Researcher: The target is the PH domain of the Caenorhabditis elegans serine/threonine-protein kinase akt-2.

Target sequence: DIVIESWLHKKGEHIRNWRPRYFILFRDGTLLGFRSKPKEDQPLPEPLNNFMIRDAATVCLDKPRPNMFIVRCLQWTTVIERTFYADSADFRQMWIEAIQAVSS

Starting antibody Fv: VH: EVQLQQSGAELVRPGASVKLSCTTSGFILNIKVMHWVKQRPEQGLEWIGRLDPFNGDAKYDPKFQGKATITVDTSSNTAYLHLSSLTSEDTAVYYCDGVKDNPKFLYWGPGTSVTVSS VL: DIVMTQSPSSLTVTTGEKVTMTCKSSQSYLDLNGRVQFVTWYQQKPGQSPKLLIYWAFFRGSGVPDRFTGSGSGTDFTLSISGVQAEDLAVYYCQNKLPSTDTFGAGTKLELK

Here is the predicted structure of the unmutated complex.
Amino acid sequence: DIVIESWLHKKGEHIRNWRPRYFILFRDGTLLGFRSKPKEDQPLPEPLNNFMIRDAATVCLDKPRPNMFIVRCLQWTTVIERTFYADSADFRQMWIEAIQAVSS
Amino acid sequence: EVQLQQSGAELVRPGASVKLSCTTSGFILNIKVMHWVKQRPEQGLEWIGRLDPFNGDAKYDPKFQGKATITVDTSSNTAYLHLSSLTSEDTAVYYCDGVKDNPKFLYWGPGTSVTVSS
Amino acid sequence: DIVMTQSPSSLTVTTGEKVTMTCKSSQSYLDLNGRVQFVTWYQQKPGQSPKLLIYWAFFRGSGVPDRFTGSGSGTDFTLSISGVQAEDLAVYYCQNKLPSTDTFGAGTKLELK
Repeated sequence: DIVIESWLHKKGEHIRNWRPRYFILFRDGTLLGFRSKPKEDQPLPEPLNNFMIRDAATVCLDKPRPNMFIVRCLQWTTVIERTFYADSADFRQMWIEAIQAVSS
Repeated sequence: EVQLQQSGAELVRPGASVKLSCTTSGFILNIKVMHWVKQRPEQGLEWIGRLDPFNGDAKYDPKFQGKATITVDTSSNTAYLHLSSLTSEDTAVYYCDGVKDNPKFLYWGPGTSVTVSS
Repeated sequence: DIVMTQSPSSLTVTTGEKVTMTCKSSQSYLDLNGRVQFVTWYQQKPGQSPKLLIYWAFFRGSGVPDRFTGSGSGTDFTLSISGVQAEDLAVYYCQNKLPSTDTFGAGTKLELK
């Protein structure tokens, strides 16, 4: 039950550089990031990123990179932020809509 | 919550042009994307194109390039569909639809009937 | 160009039955960089405007009864109605909403015996 999948750049959590990842968002809110696009005829490899999208809010930015968006998830009393940019404004908008769809 | 109002029925001659309107009950700038859809009598739905009301950009199905032009007037909260060089194949109901912020709420207008009659 | 193929073209059922209809897209990806399951289902009753049923292949629109469910992946999508009611008489359309172009399927007409 994949909702959307594509390449995104994700800002690293320790070294704050941009890292390309192939992200897959599932209907249940699971968001997996991979070093390369998984092959469709094979089981999914071990993901580099494994996030749960729940009660998420999104913010669009165009600095320091165009087509950036921030996903803010409330976990208990803490807001966890994850920052991405997409290859185009269209893909950013589709990702934001998909994230909002799985969060509701 | 959001209502789309569309202009009244049109009876026009072949070769003429017509301009159809779609007015939002609120600010059109709050609509993320608007679409225009054609439905010929007893036929299915055909996508014509879409409009980004914020910047006025429109994209079209290739079949409607040169036939359809989509514009917006933000001061009147109205989007327009202009159809040129009308033929009997343009006889249809034309719908607008729009999404505000949450795709869970997609709003359709009531449609405008265009009849092209010799 | 993306083609959305709906089947069957019509169905005749009795109230209470489960109904399943399908929609196939001719492509599973927009480009080499990703795939988007932006398939939308609409209901159009005679003489009325279309109404949103399902967005993003899976999620019910506002006010849509629980008997309507969407599913699918890749190029194959399904709309199911569990326990069809008289008010469900309509033509059902799928649509692939993409940044560059949109395409509707030809529709599935639901009739009651």

Modeller: Every structure and binding outcome here is a prediction, with no experimental measurement behind it.

Researcher: With each chain numbered sequentially, H: and L: marking the heavy and light chains and target residues unprefixed, what does L:N33D do?

Modeller: L:N33, in CDR-L1, rests against W7. Predicted affinity stays about level, so the starting design remains the reference. The aspartate trades that contact for a backbone hydrogen bond to Y22, perhaps an even exchange.

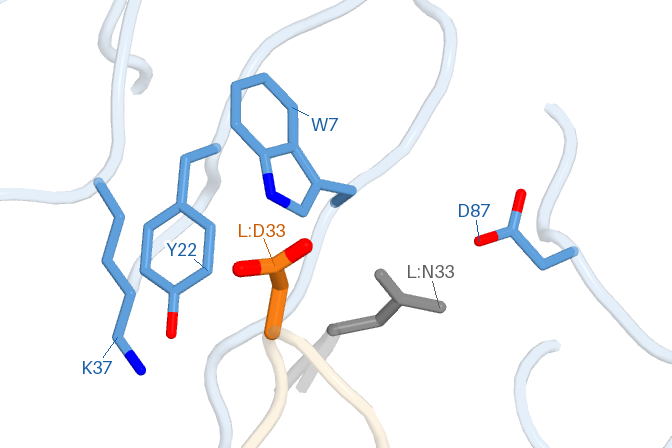
L:N33D with the old side chain in gray, the new one in orange and target residues W7, Y22, K37 and D87 in blue. Each close-up shows one of several predicted models, with close polar atoms joined by dashes; only those that persist from model to model count as bonds in the text.

Researcher: What about H:D52Y in CDR-H2?

Modeller: H:D52 has no steady contact with the target. The modelled interaction gets stronger, and this variant becomes the reference. The tyrosine lies against helix residues A89 and Q93 and hydrogen-bonds to D90. Nearby, H:R50 forms a salt bridge with D90, H:V33 meets Q93 and H:F54 meets D62, although L:F58 leaves D1 and V3. The ring probably fills empty space, and removing a negative charge near D90 may also help.

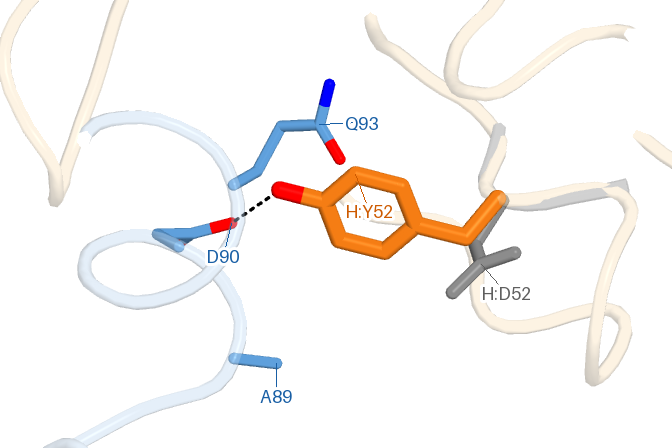
H:D52Y with target A89, D90 and Q93, the old binder laid onto the new pose.

Researcher: And L:L98F in CDR-L3?

Modeller: L:L98 only grazes M94. The prediction hardly moves, and the reference stands. The phenylalanine finds no steady partner, so its extra bulk seems to go unused, while H:N55 gains a hydrogen bond to D62.

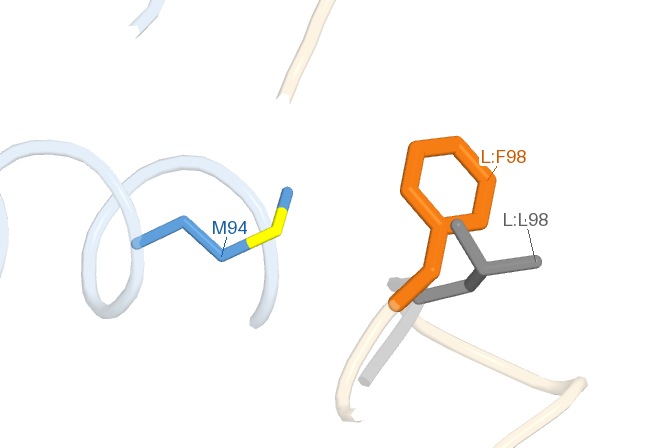
L:L98F with target M94.

Researcher: How do L:G34D and L:F58L fare together?

Modeller: L:G34 in CDR-L1 lightly touches E5, S6 and Y22, and L:F58 in CDR-L2 leans on R27. Predicted affinity decreases, so neither is kept. L:L58 still meets R27. L:D34 contacts F91 and takes over the backbone hydrogen bond to E5 from L:R35, while L:V36 loses F91 and L:F59 loses V3. CDR-L1 may sit less well along the target strand, but the smaller residue at L:58 could also be responsible.

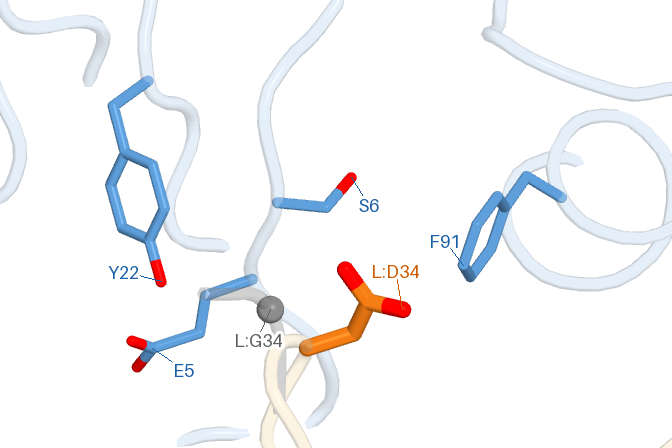
L:G34D with target E5, S6, Y22 and F91.

Researcher: What happens with H:P103D in CDR-H3?

Modeller: The proline sits against E97, Q100 and A101 on the helix. The modelled interaction is about as strong as before, leaving the reference unchanged. The aspartate just brushes Q100, and contacts from H:Y52 to A89 and H:F54 to D62 disappear. H:V99 reaches E97 and H:N102 reaches A57 and T58, which may compensate.

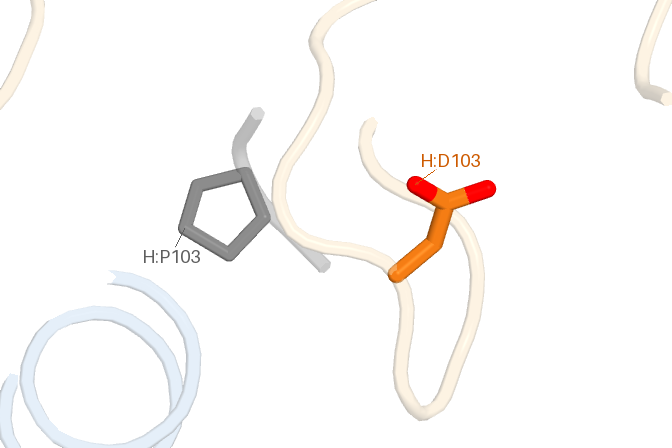
H:P103D, the old binder laid onto the new pose, with no target residue close enough to draw.

Researcher: Suppose H:V33T, L:D31S and L:N33D are combined.

Modeller: H:V33 in CDR-H1 contacts Q93. In CDR-L1, L:D31 has no steady partner, and L:N33 only grazes Y22 in this reference. Predicted affinity is essentially unchanged, and none carries forward. H:T33 skims Q93 and E97, L:S31 stays free, L:D33 skims E5, S6, W7 and Y22, and L:F58 regains D1. Such light contacts probably contribute little.

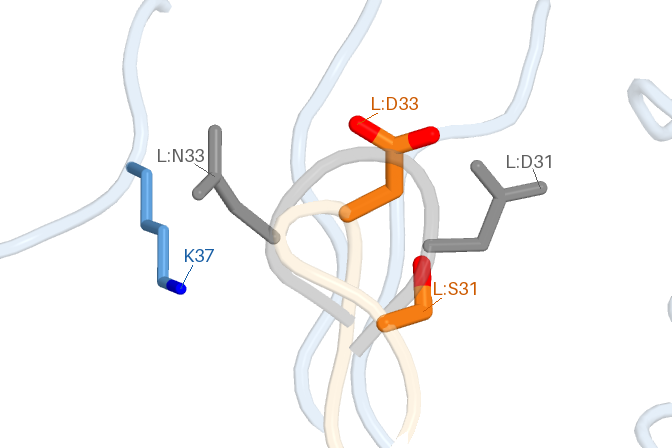
L:N33D and L:D31S with target K37.

Researcher: What about H:D101N with L:G34S?

Modeller: H:D101 in CDR-H3 brushes Q100, as L:G34 does E5, S6 and Y22. Predicted affinity increases, and both enter the reference. H:N101 still only brushes Q100, but L:S34 settles against S6 and F91. Around it, L:L32 gains a backbone hydrogen bond to K37, L:N33 meets W7 and L:Q37 hydrogen-bonds to the I2 backbone. A small neutral side chain may seat the loop better, though losing the charge at H:101 could also contribute.

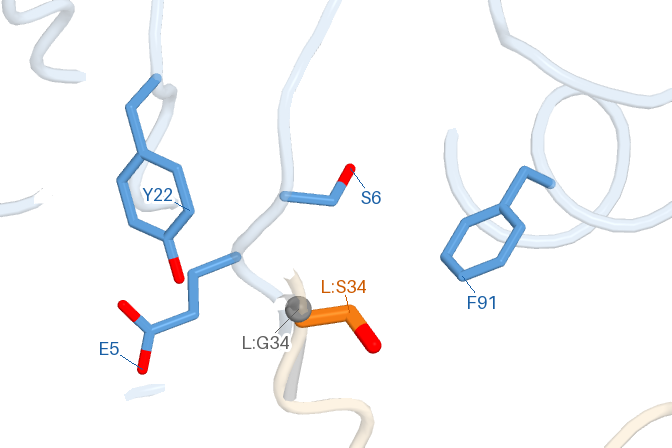
L:G34S with target E5, S6, Y22 and F91.

Researcher: And L:R35A in CDR-L1?

Modeller: L:R35 lies against E5, pairs with its backbone and forms salt bridges with E5 and E40. The modelled interaction gets much weaker, so arginine stays. Alanine still touches E5 but makes none of those polar bonds, and the contacts just gained by L:L32, L:N33 and L:Q37 vanish. The long, positive side chain probably anchors the whole loop to this acidic patch.

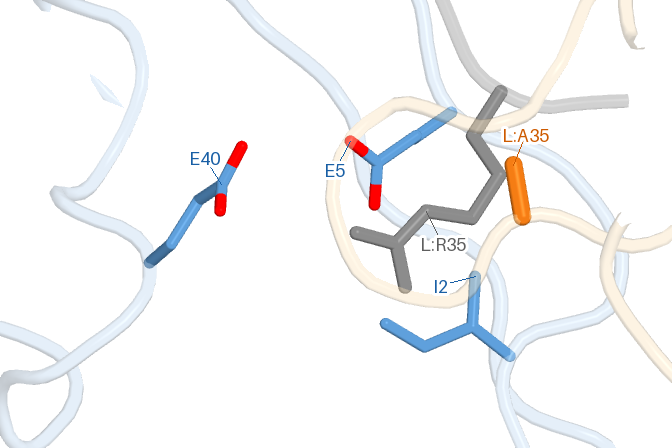
L:R35A with target I2, E5 and E40.

Researcher: What comes of H:R50L plus L:D31W?

Modeller: H:R50 in CDR-H2 has a salt bridge with D90, whereas L:D31 has no lasting contact. This variant decreases predicted affinity and is set aside. Neither new residue engages the target, and L:N33 loses W7, although H:K59 meets D90 and L:L98 meets M94. The missing salt bridge is a plausible cause, but the tryptophan's effect cannot be separated from it.

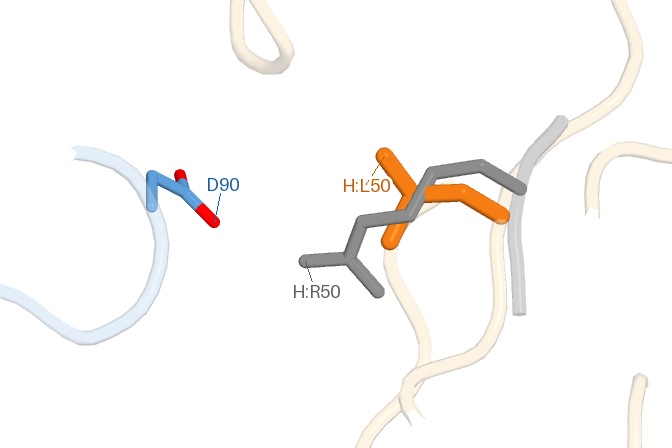
H:R50L with target D90.

Researcher: How about H:K32L, L:Y29S and L:N33D?

Modeller: H:K32 in CDR-H1 grazes Q93, L:Y29 in CDR-L1 has no steady partner here, and L:N33 rests on W7. There is little change in predicted affinity, so the reference holds. H:L32 makes a backbone hydrogen bond to Q93, L:S29 is unengaged and L:D33 keeps W7. H:F54 picks up C60 while L:R35 loses its salt bridge with E5, so gains and losses may cancel.

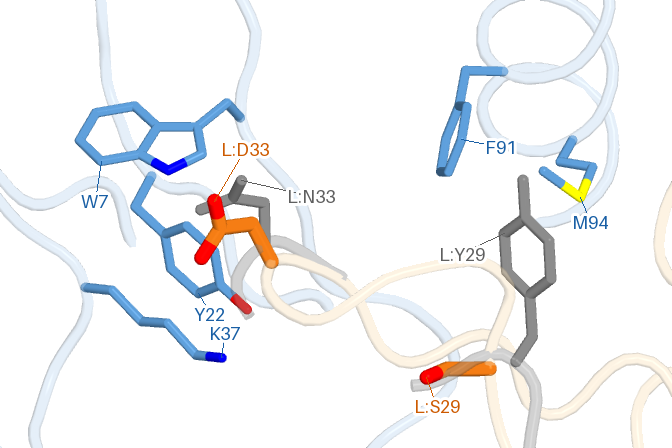
L:N33D and L:Y29S with target W7, Y22, K37, F91 and M94.

Researcher: What do L:L32F and L:F59S do?

Modeller: L:L32 has the backbone hydrogen bond to K37, and L:F59 in CDR-L2 nestles among V3, R27, A101 and V102. With this pair the modelled interaction gets weaker, and both are dropped. Neither replacement holds a contact. H:F54 gains C60, L61 and R92, but H:P103 loses Q100, L:N33 loses W7 and L:Q37 loses I2. Serine probably leaves a largely hydrophobic patch uncovered, though disturbing CDR-L1 may matter too.

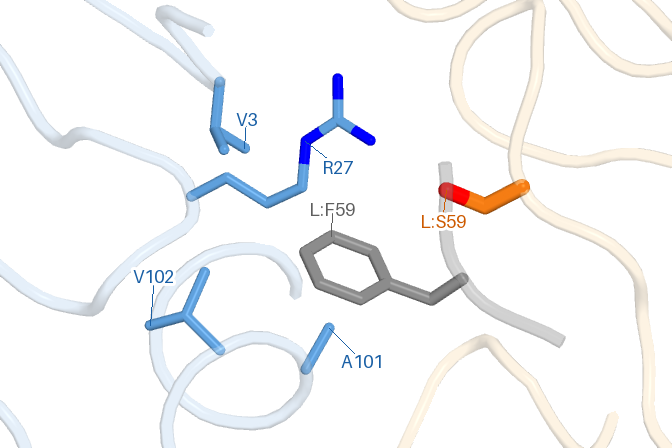
L:F59S with target V3, R27, A101 and V102.

Researcher: And L:N33S alone?

Modeller: L:N33 lies against W7. Predicted affinity decreases, so asparagine is retained. Serine only skims Y22 and K37, while L:F38 gains E97. It may be too short for a site that accepts the similarly sized asparagine and aspartate. Losing W7 is not a full explanation, since L:N33D alone gives up that contact at no evident cost.

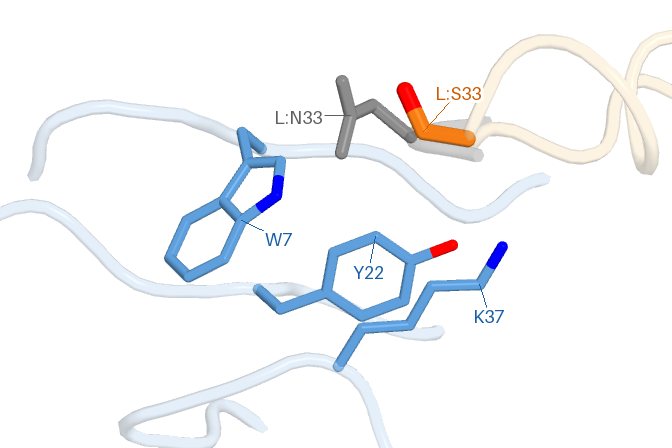
L:N33S with target W7, Y22 and K37.

Researcher: What about L:Y29R?

Modeller: The tyrosine has no steady contact in the reference. The substitution makes the modelled interaction stronger and is carried forward. Arginine forms salt bridges with E5 and E40, and L:Q37 exchanges its bond to I2 for packing against V3. Attraction to the acidic patch apparently outweighs repulsion from nearby K37.

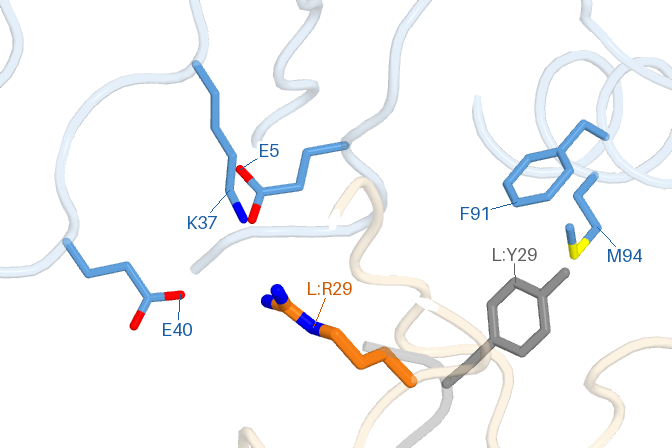
L:Y29R with target E5, K37, E40, F91 and M94.

Researcher: With that arginine present, what does L:R35G do?

Modeller: L:R35 touches I2 and E5, pairs with the E5 backbone and bridges to E5 and E40. Predicted affinity decreases sharply, and the reference is kept. The variant cannot be placed reliably on the target, so its contacts are unknown. As with alanine, losing the charged anchor is the likely cause, and glycine may loosen the loop as well. L:R29 appears unable to stand in.

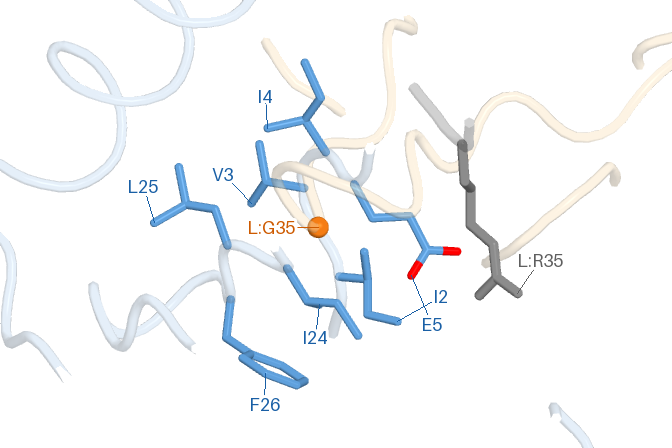
L:R35G, the variant laid onto the earlier design's pose, with target I2, V3, I4, E5, I24, L25 and F26.

Researcher: How does the combination of H:F54Y, L:L30I and L:F58W fare?

Modeller: H:F54 in CDR-H2 grazes D62 and R92, L:L30 in CDR-L1 has no steady partner, and L:F58 contacts D1 and R27. Predicted affinity increases, making this the reference. H:Y54 hydrogen-bonds to R92, L:I30 fits against F91 and M94, and L:W58 spreads across D1, I2, V3 and R27. An added hydroxyl, different branching and a wider ring could each help, but no variant isolates them.

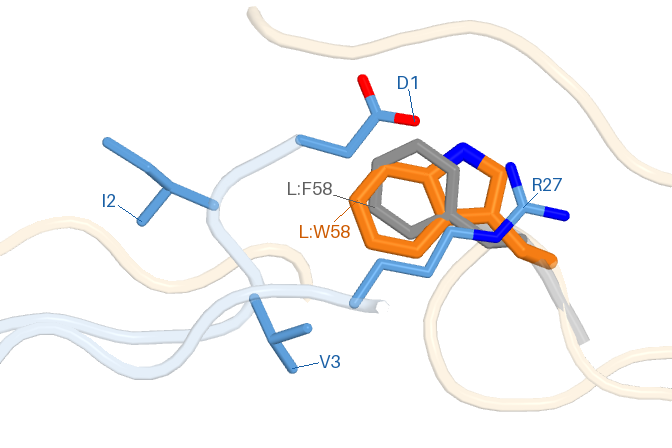
L:F58W with target D1, I2, V3 and R27.

Researcher: And H:K59V with L:I30V?

Modeller: H:K59 in CDR-H2 now has a salt bridge with D90, and L:I30 covers F91 and M94. The modelled interaction gets far weaker, so neither is adopted. Both valines lack steady contacts. L:R29 moves away from E40 and K37, and L:Q37 loses its backbone pairing with V3, although H:Y54 gains contacts with D62 and R92. Removing a charge pair and hydrophobic packing together may unsettle the wider interface, with each substitution's share unknown.

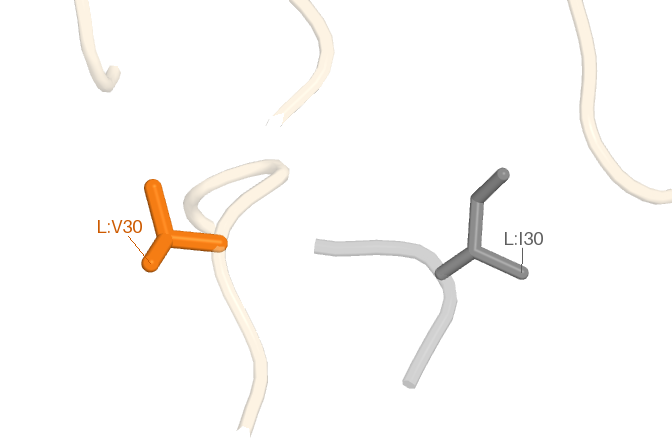
L:I30V, the old binder laid onto the new pose, with no target residue near enough to draw.

Researcher: What does H:K104P do in CDR-H3?

Modeller: The lysine makes no lasting contact. Predicted affinity remains about the same, as does the reference. The proline and H:N101 meet Q100, H:V99 meets E97 and H:Y52 hydrogen-bonds to the A89 backbone. However, H:P103 leaves E97 and Q100, and L:I30 leaves F91. Contacts seem to be redistributed without a net gain.

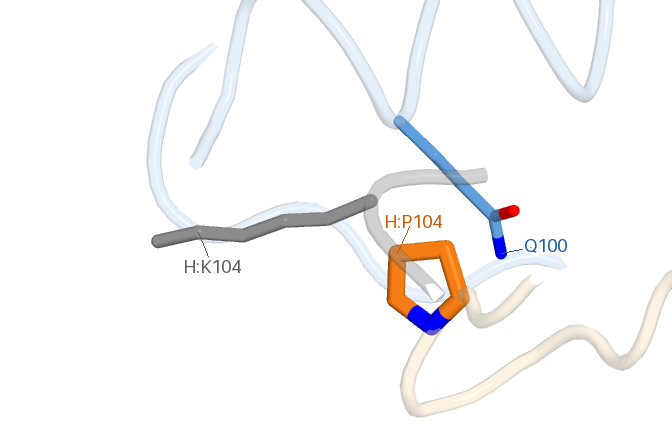
H:K104P with target Q100, the old binder laid onto the new pose.

Researcher: What about H:K32R with L:R29N?

Modeller: H:K32 brushes Q93, while L:R29 bridges to E40 and sits near K37. The modelled interaction gets weaker, and the pair is discarded. H:R32 hydrogen-bonds to T58 and touches I96, but L:N29 has no steady partner. H:Y52 and H:Y54 gain hydrogen bonds and L:P99 swaps D90 for F91, while L:I30 loses F91 and L:N33 loses W7. The lost charge in CDR-L1 may outweigh the heavy-chain gains, though the substitutions are not tested separately.

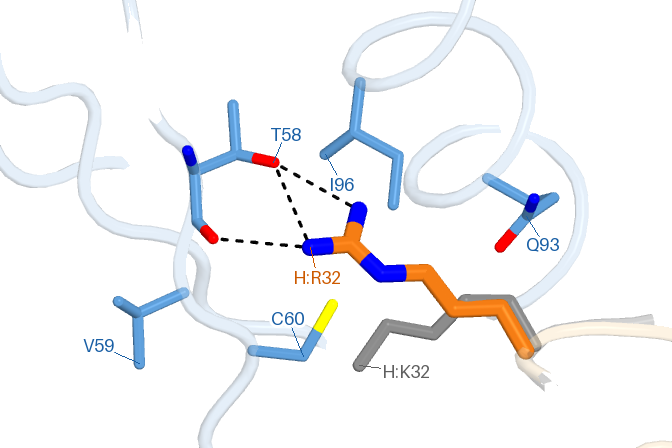
H:K32R with target T58, V59, C60, Q93 and I96.

Researcher: Which design is best overall?

Modeller: The reference carrying H:D52Y, H:F54Y, H:D101N, L:Y29R, L:L30I, L:G34S and L:F58W. Its predicted affinity is far above that of the start, and its interface is modelled with confidence.

Final sequence: VH: EVQLQQSGAELVRPGASVKLSCTTSGFILNIKVMHWVKQRPEQGLEWIGRLYPYNGDAKYDPKFQGKATITVDTSSNTAYLHLSSLTSEDTAVYYCDGVKNNPKFLYWGPGTSVTVSS VL: DIVMTQSPSSLTVTTGEKVTMTCKSSQSRIDLNSRVQFVTWYQQKPGQSPKLLIYWAWFRGSGVPDRFTGSGSGTDFTLSISGVQAEDLAVYYCQNKLPSTDTFGAGTKLELK

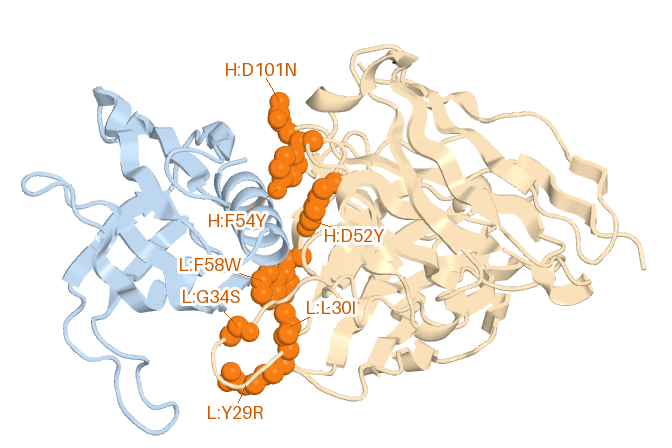
The whole final complex, with the target in pale blue, the binder in pale orange and side chains that differ from the start as orange spheres.

Researcher: What does this target want from a binder?

Modeller: The predictions favor positive side chains facing its acidic patches. E5 and E40 call for arginine at L:35 above all, supported by arginine at L:29. D90 suits tyrosine at H:52, with H:R50 and H:K59 supplying salt bridges, although the evidence for those basic residues comes from combined substitutions.

They also favor backbone pairing of L:R35 and L:Q37 with the strand at E5 and V3, and hydrophobic cover alongside it. Aromatic L:W56, L:W58 and L:F59 span the N-terminal residues, R27 and the helix through V102, while L:I30 and L:V36 cover F91, M94 and I4, with small, neutral L:S34 beside F91. The roles of L:V36, L:Q37 and L:W56 rest on modelled contacts alone.

The predictions argue against removing the L:R35 side chain or putting serine at L:33. Less certainly, they disfavor neutralizing L:29, H:50 or H:59, shrinking L:30, L:58 or L:59, and placing aspartate at L:34.